# Fitting a nanobody to a charged site on a GNAT family acetyltransferase

The site on this GNAT family acetyltransferase from Actinomycetes places acidic loops beside basic strand residues and a partly nonpolar helix. A binder has to accommodate charges of both signs and compensate for the water it displaces from polar groups.

Target sequence: MTSIRRADRPGDLGWIVMAHGEVYHRQFGWDTTFESLVAQVVAAYASDHDPYTESAWIAETSTGERAGCVMLVAADEPGVAKLRVLLVTEAARGLGLGGKLVTECLSFAREAGYHRVDLWTVDECASARRIYQAEGFTLRSESPHPGFGHPVTGQTWSLGLSRD

Starting nanobody sequence: QVQLVETGGGLVQPGGSLRLSCTASGFIFWFYSMNWVRQAPGKGLEWLSGITSEEGTTYYVDSVKGRFTISRDNAKNTLYLQMNSLQPDDTAVYFCARSRRGSGPSLSALEYWGQGTQVTVSS

Modelled complex:
Amino acid sequence: MTSIRRADRPGDLGWIVMAHGEVYHRQFGWDTTFESLVAQVVAAYASDHDPYTESAWIAETSTGERAGCVMLVAADEPGVAKLRVLLVTEAARGLGLGGKLVTECLSFAREAGYHRVDLWTVDECASARRIYQAEGFTLRSESPHPGFGHPVTGQTWSLGLSRD
Amino acid sequence: QVQLVETGGGLVQPGGSLRLSCTASGFIFWFYSMNWVRQAPGKGLEWLSGITSEEGTTYYVDSVKGRFTISRDNAKNTLYLQMNSLQPDDTAVYFCARSRRGSGPSLSALEYWGQGTQVTVSS
Repeated sequence: MTSIRRADRPGDLGWIVMAHGEVYHRQFGWDTTFESLVAQVVAAYASDHDPYTESAWIAETSTGERAGCVMLVAADEPGVAKLRVLLVTEAARGLGLGGKLVTECLSFAREAGYHRVDLWTVDECASARRIYQAEGFTLRSESPHPGFGHPVTGQTWSLGLSRD
Repeated sequence: QVQLVETGGGLVQPGGSLRLSCTASGFIFWFYSMNWVRQAPGKGLEWLSGITSEEGTTYYVDSVKGRFTISRDNAKNTLYLQMNSLQPDDTAVYFCARSRRGSGPSLSALEYWGQGTQVTVSS
């Protein structure tokens, strides 16, 4: 049985960086430039975030092992949030944990008053894209991206949060 | 610590052009909207232009539209302002400023400022 909590303990943010570096290297052969990007995302969150409108979450196993994460931060556009760093470890896949993390993140975004959530992903991330599609996100754009050791197609996805 | 350093100011004749640069350090540049603001002698602050983070959407006050172009190079942590068709009333100290994260470009959202660079338009 897994649980989802806020990422507010020592080691949580470091784990997010390390897990992204390791999991994406194993899955796609991505190099350390991806880990560097994630470190920058995490550092910006750690140094300056508003806890009423921004948060990060850790999913844990029943034995207390970290198994997944997601983050929500404000975008530049007022009333818009960005979903970042969604990950579920290989050992925890197939349990619907990615969907639960996104659901928790979107519930927080609605409570905080955002009217849209945007995210960036790549075409190779098929599992994440299926989760986003199931939650009602739609693909807004694609563009070539130099990637993290090889070129990829970058994608922006969006979800409107209006009540009706 | 957050630092913003403007360069490229100077003396130019009416109708001339200048390109200002602002080099940023001490923060993750591409996460923030960036702005140009000026202050003419004896006047208040005037917001001129802003550019959002990842999308790079640009905004301008009406008085500079078509003459000024804001841009950014996130790989170099540098913000630019290309100023064309300069006139004497463009004479001012020009400041680079960073928006508060989660806020778009506007005068009310500015947290950190450079020291400014002087632009003088005179015959």

Residues are numbered sequentially along each chain, not by an antibody scheme. All structures and binding changes described here are computational predictions, not experimental observations. Each trial applies one or more swaps to the baseline, the best design up to that point.

## Trial 1: tryptophan 30 to leucine and serine 103 to glutamate

Swapping tryptophan 30 to leucine in CDR1 and serine 103 to glutamate in CDR3 is expected to reduce affinity. Neither the starting nanobody nor this variant can be placed reliably on the target, so contacts offer no explanation.

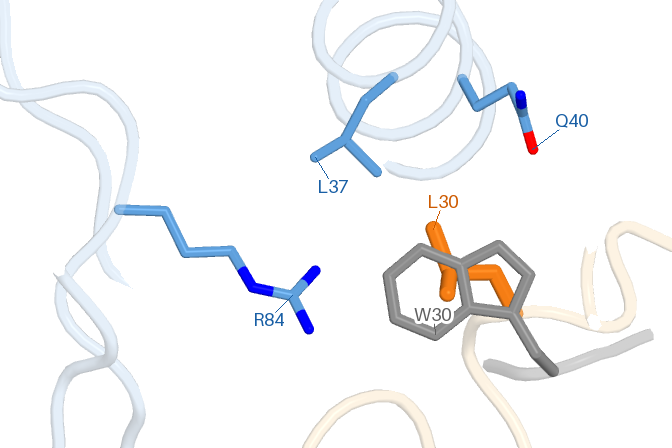
Tryptophan 30 to leucine, with the old side chain gray, the new one orange, and target Leu37, Gln40 and Arg84 blue. The close-ups each come from a single predicted structure, whose polar contacts are dashed; a bond that most other predictions lack is treated as absent in the text.

## Trial 2: tryptophan 30 to phenylalanine

Reduced affinity is also expected from tryptophan 30 to phenylalanine. This CDR1 swap keeps an aromatic ring but gives up the indole's size and hydrogen-bond donor. The binding geometry remains uncertain.

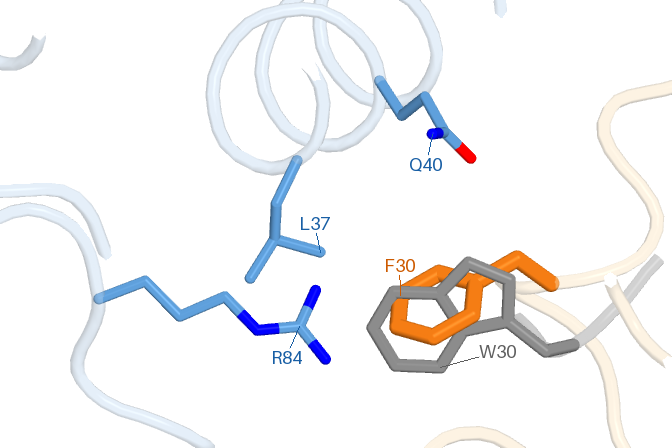
Tryptophan 30 to phenylalanine, with target Leu37, Gln40 and Arg84.

## Trial 3: arginine 101 to glutamine

Changing arginine 101 to glutamine is expected to reduce affinity. CDR3 loses a positive charge, though no partner can be assigned without a dependable model of the complex.

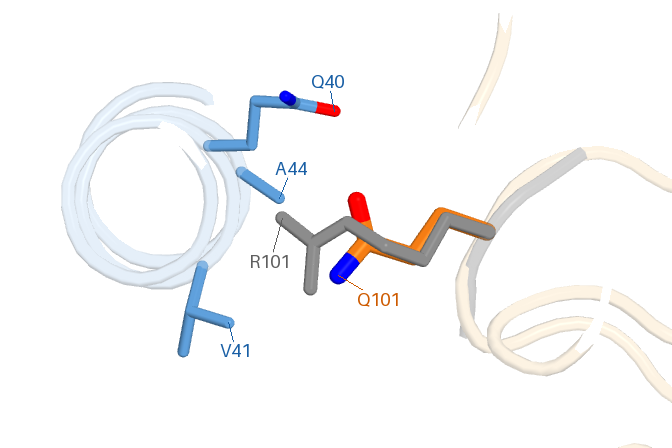
Arginine 101 to glutamine, with the old binder laid onto the new pose beside target Gln40, Val41 and Ala44.

## Trial 4: glutamate 54 to glutamine and serine 103 to asparagine

Together, the binder swaps glutamate 54 to glutamine in CDR2 and serine 103 to asparagine in CDR3 are expected to reduce affinity. Both introduce neutral amides, but their effects cannot be separated and the interface is unresolved.

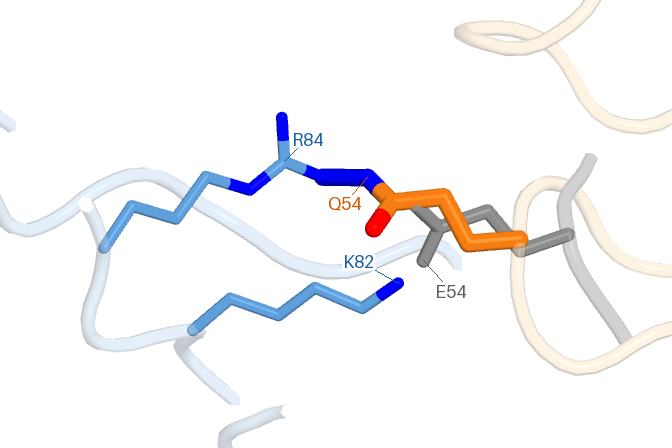
Binder glutamate 54 to glutamine, with target Lys82 and Arg84.

## Trial 5: serine 53 to arginine

For serine 53 to arginine, the expectation is reduced affinity. A long, cationic side chain replaces a small hydroxyl in CDR2, and the nanobody still has no settled orientation.

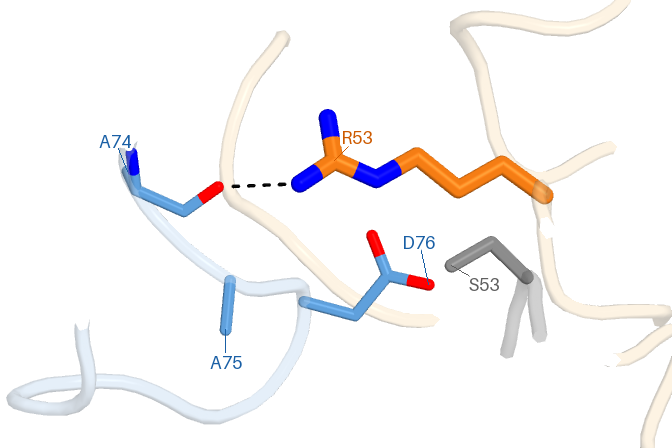
Serine 53 to arginine, with target Ala74, Ala75 and Asp76.

## Trial 6: glycine 104 to arginine

Swapping glycine 104 to arginine is expected to leave affinity about the same. Added bulk and charge in CDR3 yield no well-defined complex, and the starting sequence remains the baseline.

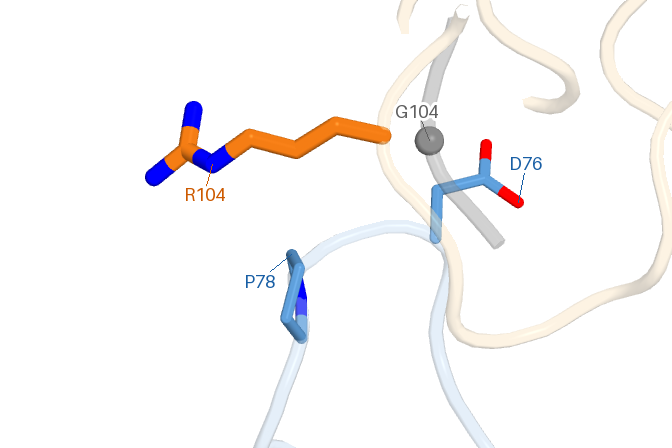
Glycine 104 to arginine, with target Asp76 and Pro78.

## Trial 7: phenylalanine 31 to leucine

In CDR1, phenylalanine 31 to leucine is expected to enhance affinity greatly. The nanobody now adopts a credible orientation, with Leu31 grazing target Gln40 and Ala44 on the helix and Arg84 on a strand. Such light contact suggests that the benefit comes from removing an ill-fitting ring. This variant becomes the baseline.

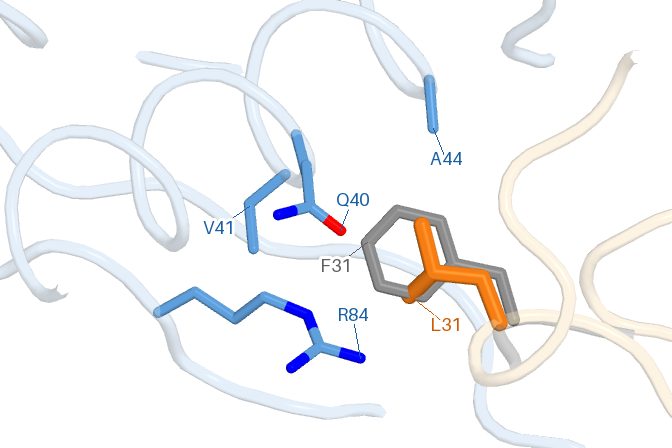
Phenylalanine 31 to leucine, with target Gln40, Val41, Ala44 and Arg84.

## Trial 8: serine 103 to arginine

Little change in affinity is expected from serine 103 to arginine. Both CDR3 residues merely brush target Asp76, so the added positive charge gains no salt bridge. The baseline keeps serine.

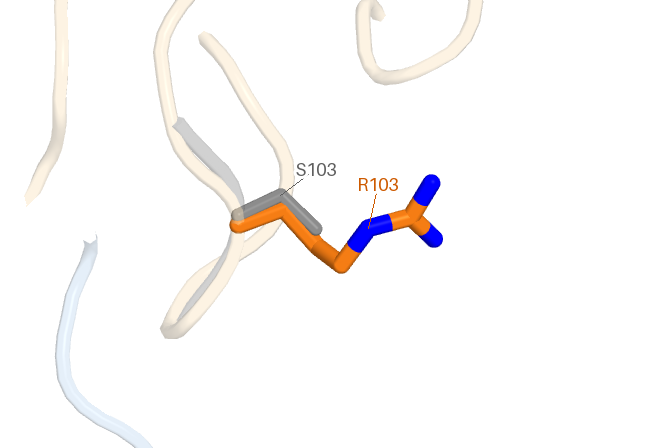
Serine 103 to arginine, with no target residue near enough to draw.

## Trial 9: isoleucine 28 to valine and serine 33 to alanine

The paired CDR1 swaps isoleucine 28 to valine and serine 33 to alanine are expected to enhance affinity. Val28 rests against target Gln40, as isoleucine does, while Ala33 trades serine's hydrogen bond to target Asp76 for a glancing contact. Binder Tyr32 gains a hydrogen bond to target Asp48, perhaps because smaller side chains let the loop settle differently. Neither swap can be credited alone, and both carry forward.

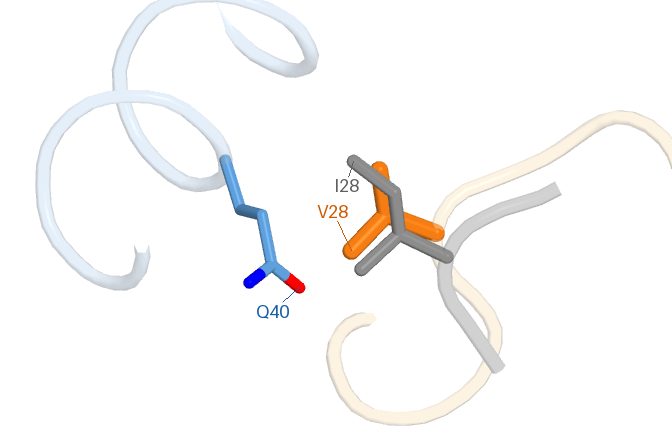
Isoleucine 28 to valine, with target Gln40.

## Trial 10: alanine 109 to glycine

Changing alanine 109 to glycine in CDR3 is expected to enhance affinity. Neither residue contacts the target persistently, and binder Glu54 loses its packing against target Lys82, so the contacts do not explain the gain. Extra backbone freedom may help. Gly109 joins the baseline.

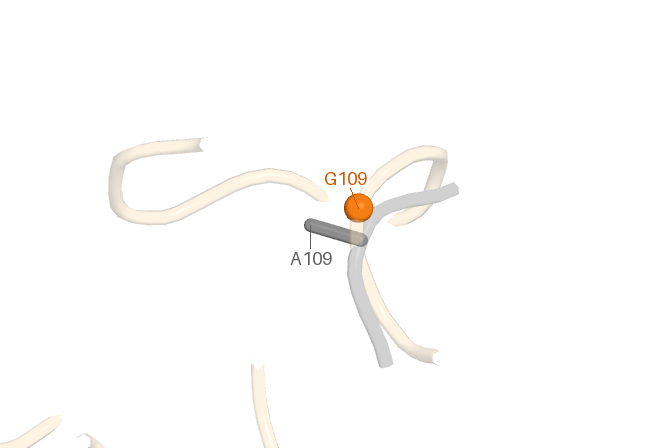
Alanine 109 to glycine, with no target residue near enough to draw.

## Trial 11: glycine 102 to alanine

Swapping glycine 102 to alanine in CDR3 is expected to reduce affinity sharply. Gly102 forms a backbone-to-backbone hydrogen bond with target Ala75. Ala102 instead leans on target Ala74, while binder Arg101 loses its own packing there. Even one methyl group appears to disturb the close approach of the two backbones.

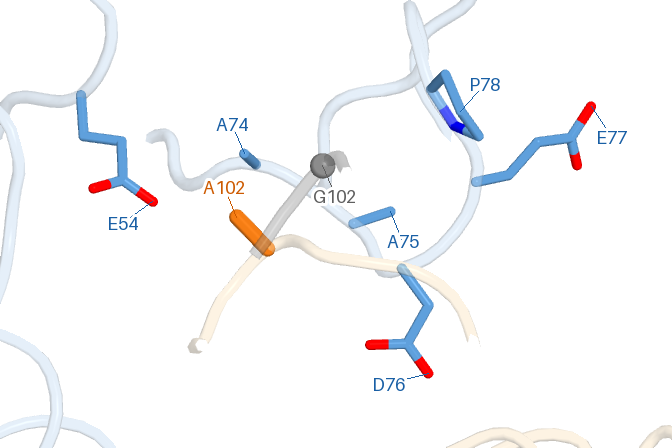
Glycine 102 to alanine, with target Glu54 and Ala74 through Pro78.

## Trial 12: arginine 101 to asparagine

Reduced affinity is expected when arginine 101 changes to asparagine. In CDR3, Arg101 forms a salt bridge with target Glu54 and lies against target Ala74, whereas Asn101 only skims these residues and Ala75. The short, neutral amide probably lacks both the reach and the charge needed here.

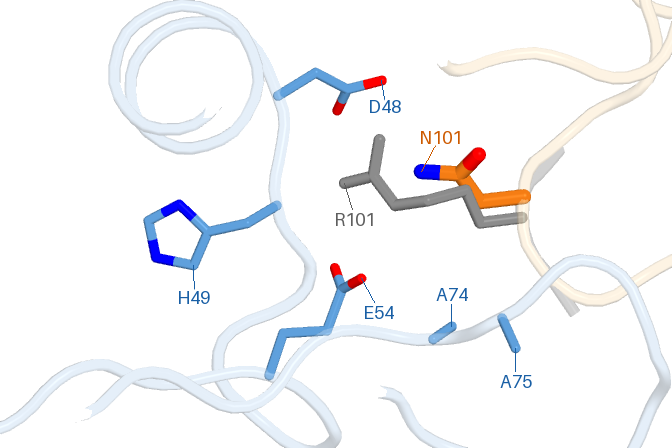
Arginine 101 to asparagine, with target Asp48, His49, Glu54, Ala74 and Ala75.

## Trial 13: tryptophan 30 to lysine and glycine 102 to tyrosine

Combining tryptophan 30 to lysine with glycine 102 to tyrosine is expected to reduce affinity greatly. In the baseline, Trp30 hydrogen-bonds to target Gln40 and sits against Val41, while Gly102 pairs with the target backbone. The variant has no reliable placement, and either swap could be responsible.

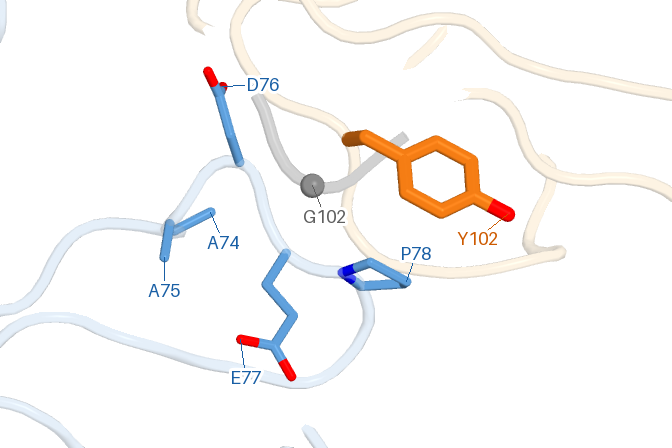
Glycine 102 to tyrosine, with target Ala74 through Pro78.

## Trial 14: glycine 102 to methionine and glycine 104 to methionine

The CDR3 swaps glycine 102 to methionine and glycine 104 to methionine are expected to reduce affinity severely. The glycines hydrogen-bond to the backbones of target Ala75 and Asp76, respectively, but the variant's binding geometry is uncertain. Bulky side chains plausibly obstruct this pairing, although neither swap is isolated.

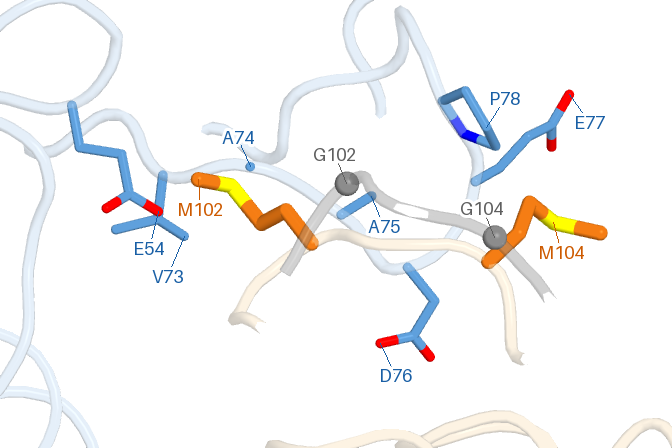
Glycines 102 and 104 to methionine, with the variant laid onto the earlier design's pose beside target Glu54 and Val73 through Pro78.

## Trial 15: glutamate 54 to glutamine

On its own, binder glutamate 54 to glutamine is expected to reduce affinity. The CDR2 carboxylate forms salt bridges with target Lys82 and Arg84, while the amide makes only a hydrogen bond to Lys82. Losing the charge apparently outweighs new packing between binder Trp30 and target Gln40.

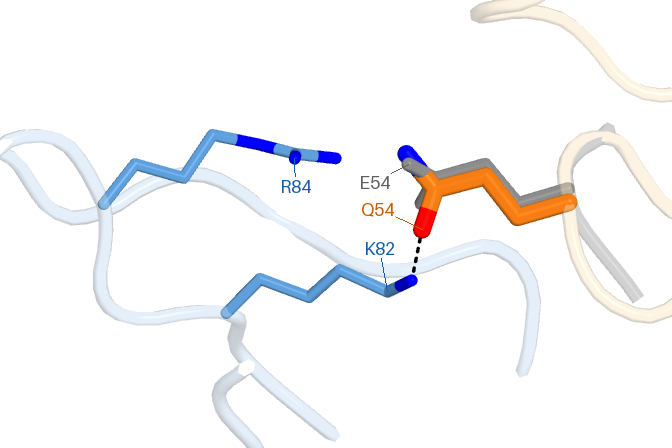
Binder glutamate 54 to glutamine, beside target Lys82 and Arg84.

## Trial 16: glycine 102 to leucine

Greatly reduced affinity is expected from glycine 102 to leucine. The baseline's backbone pairing with target Ala75 gives way to a poorly defined complex. Taken with the alanine result, this suggests that the position cannot accommodate a side chain.

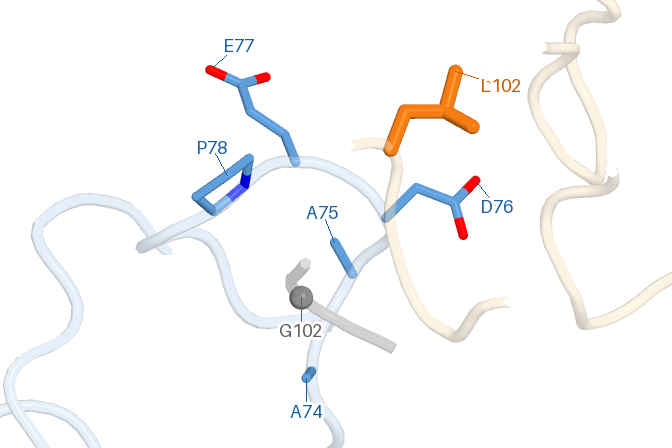
Glycine 102 to leucine, with the variant laid onto the earlier design's pose beside target Ala74 through Pro78.

## Trial 17: leucine 31 to phenylalanine and tyrosine 32 to aspartate

In CDR1, leucine 31 to phenylalanine with tyrosine 32 to aspartate is expected to reduce affinity sharply. Where leucine makes only light contacts, Phe31 presses against target Leu37, Val41 and Arg84. Asp32 loses tyrosine's hydrogen bond to target Asp48 and finds no lasting partner.

Binder Val28 also loses its packing with target Ala44, Trp30 its hydrogen bond to Gln40, and Arg98 its salt bridge to Asp48. Binder Glu55 comes near the like-charged target Asp118. The interface seems to shift, possibly through ring bulk, repulsion between the aspartates at binder 32 and target 48, or both.

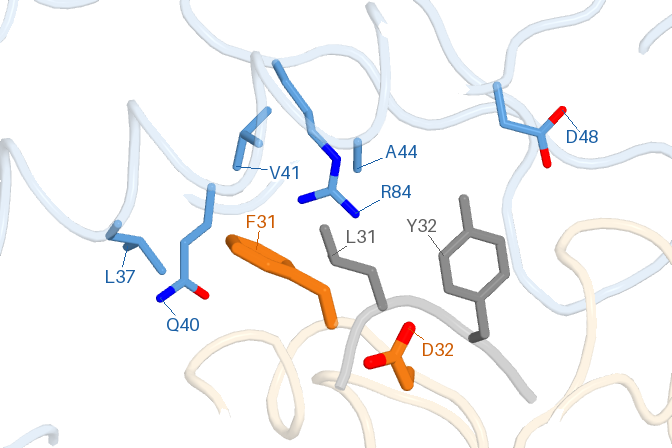
Leucine 31 to phenylalanine and tyrosine 32 to aspartate, with target Leu37, Gln40, Val41, Ala44, Asp48 and Arg84.

## Trial 18: serine 103 to histidine and glutamate 111 to arginine

Pairing serine 103 to histidine with glutamate 111 to arginine in CDR3 is expected to reduce affinity greatly. Faint contacts at position 103 shift from target Asp76 and Pro78 to Ala75 and Asp76. Glu111 lies near the like-charged target Asp48, yet Arg111 makes no sustained target contact. These changes do not account for so large a loss.

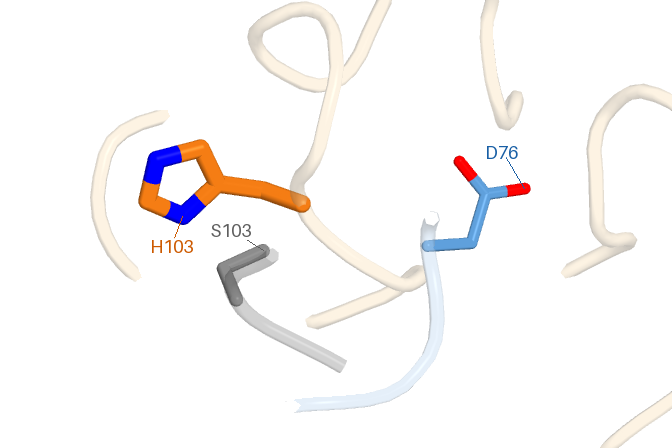
Serine 103 to histidine, with target Asp76.

## The combined swaps at positions 28, 31, 33 and 109

The best design is the baseline from trial 10, carrying isoleucine 28 to valine, phenylalanine 31 to leucine, serine 33 to alanine and alanine 109 to glycine. Together they are expected to enhance affinity greatly over the start, and the interface is modelled with confidence.

Final nanobody sequence: QVQLVETGGGLVQPGGSLRLSCTASGFVFWLYAMNWVRQAPGKGLEWLSGITSEEGTTYYVDSVKGRFTISRDNAKNTLYLQMNSLQPDDTAVYFCARSRRGSGPSLSGLEYWGQGTQVTVSS

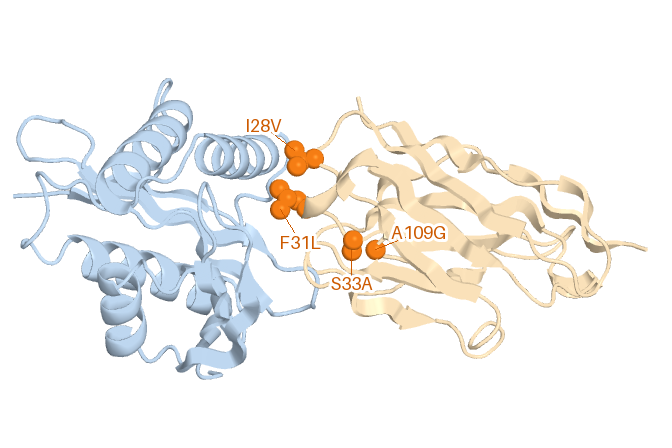
The final complex, with the target pale blue, the binder pale orange, and side chains that differ from the start as orange spheres.

Against the target helix, the predictions favor compact aliphatic residues at binder positions 28 and 31, flanking Trp30, which offers both nonpolar surface and a hydrogen bond. Binder Tyr32 and Arg98 supply a hydroxyl and a positive charge to target Asp48. Charge matching also favors an acid at binder position 54 for target Lys82 and Arg84, and a long cation at 101 for target Glu54.

Along the target loop at Ala75 and Asp76, the favored arrangement is backbone pairing through binder Gly102 and Gly104, with the small Ala33, Thr52 and Ser53 gathered around Asp76. Glycine is preferred over alanine at binder position 109, despite having no steady partner. The predictions disfavor phenylalanine at binder position 31, neutral amides at 54 or 101, and every side chain tried at 102.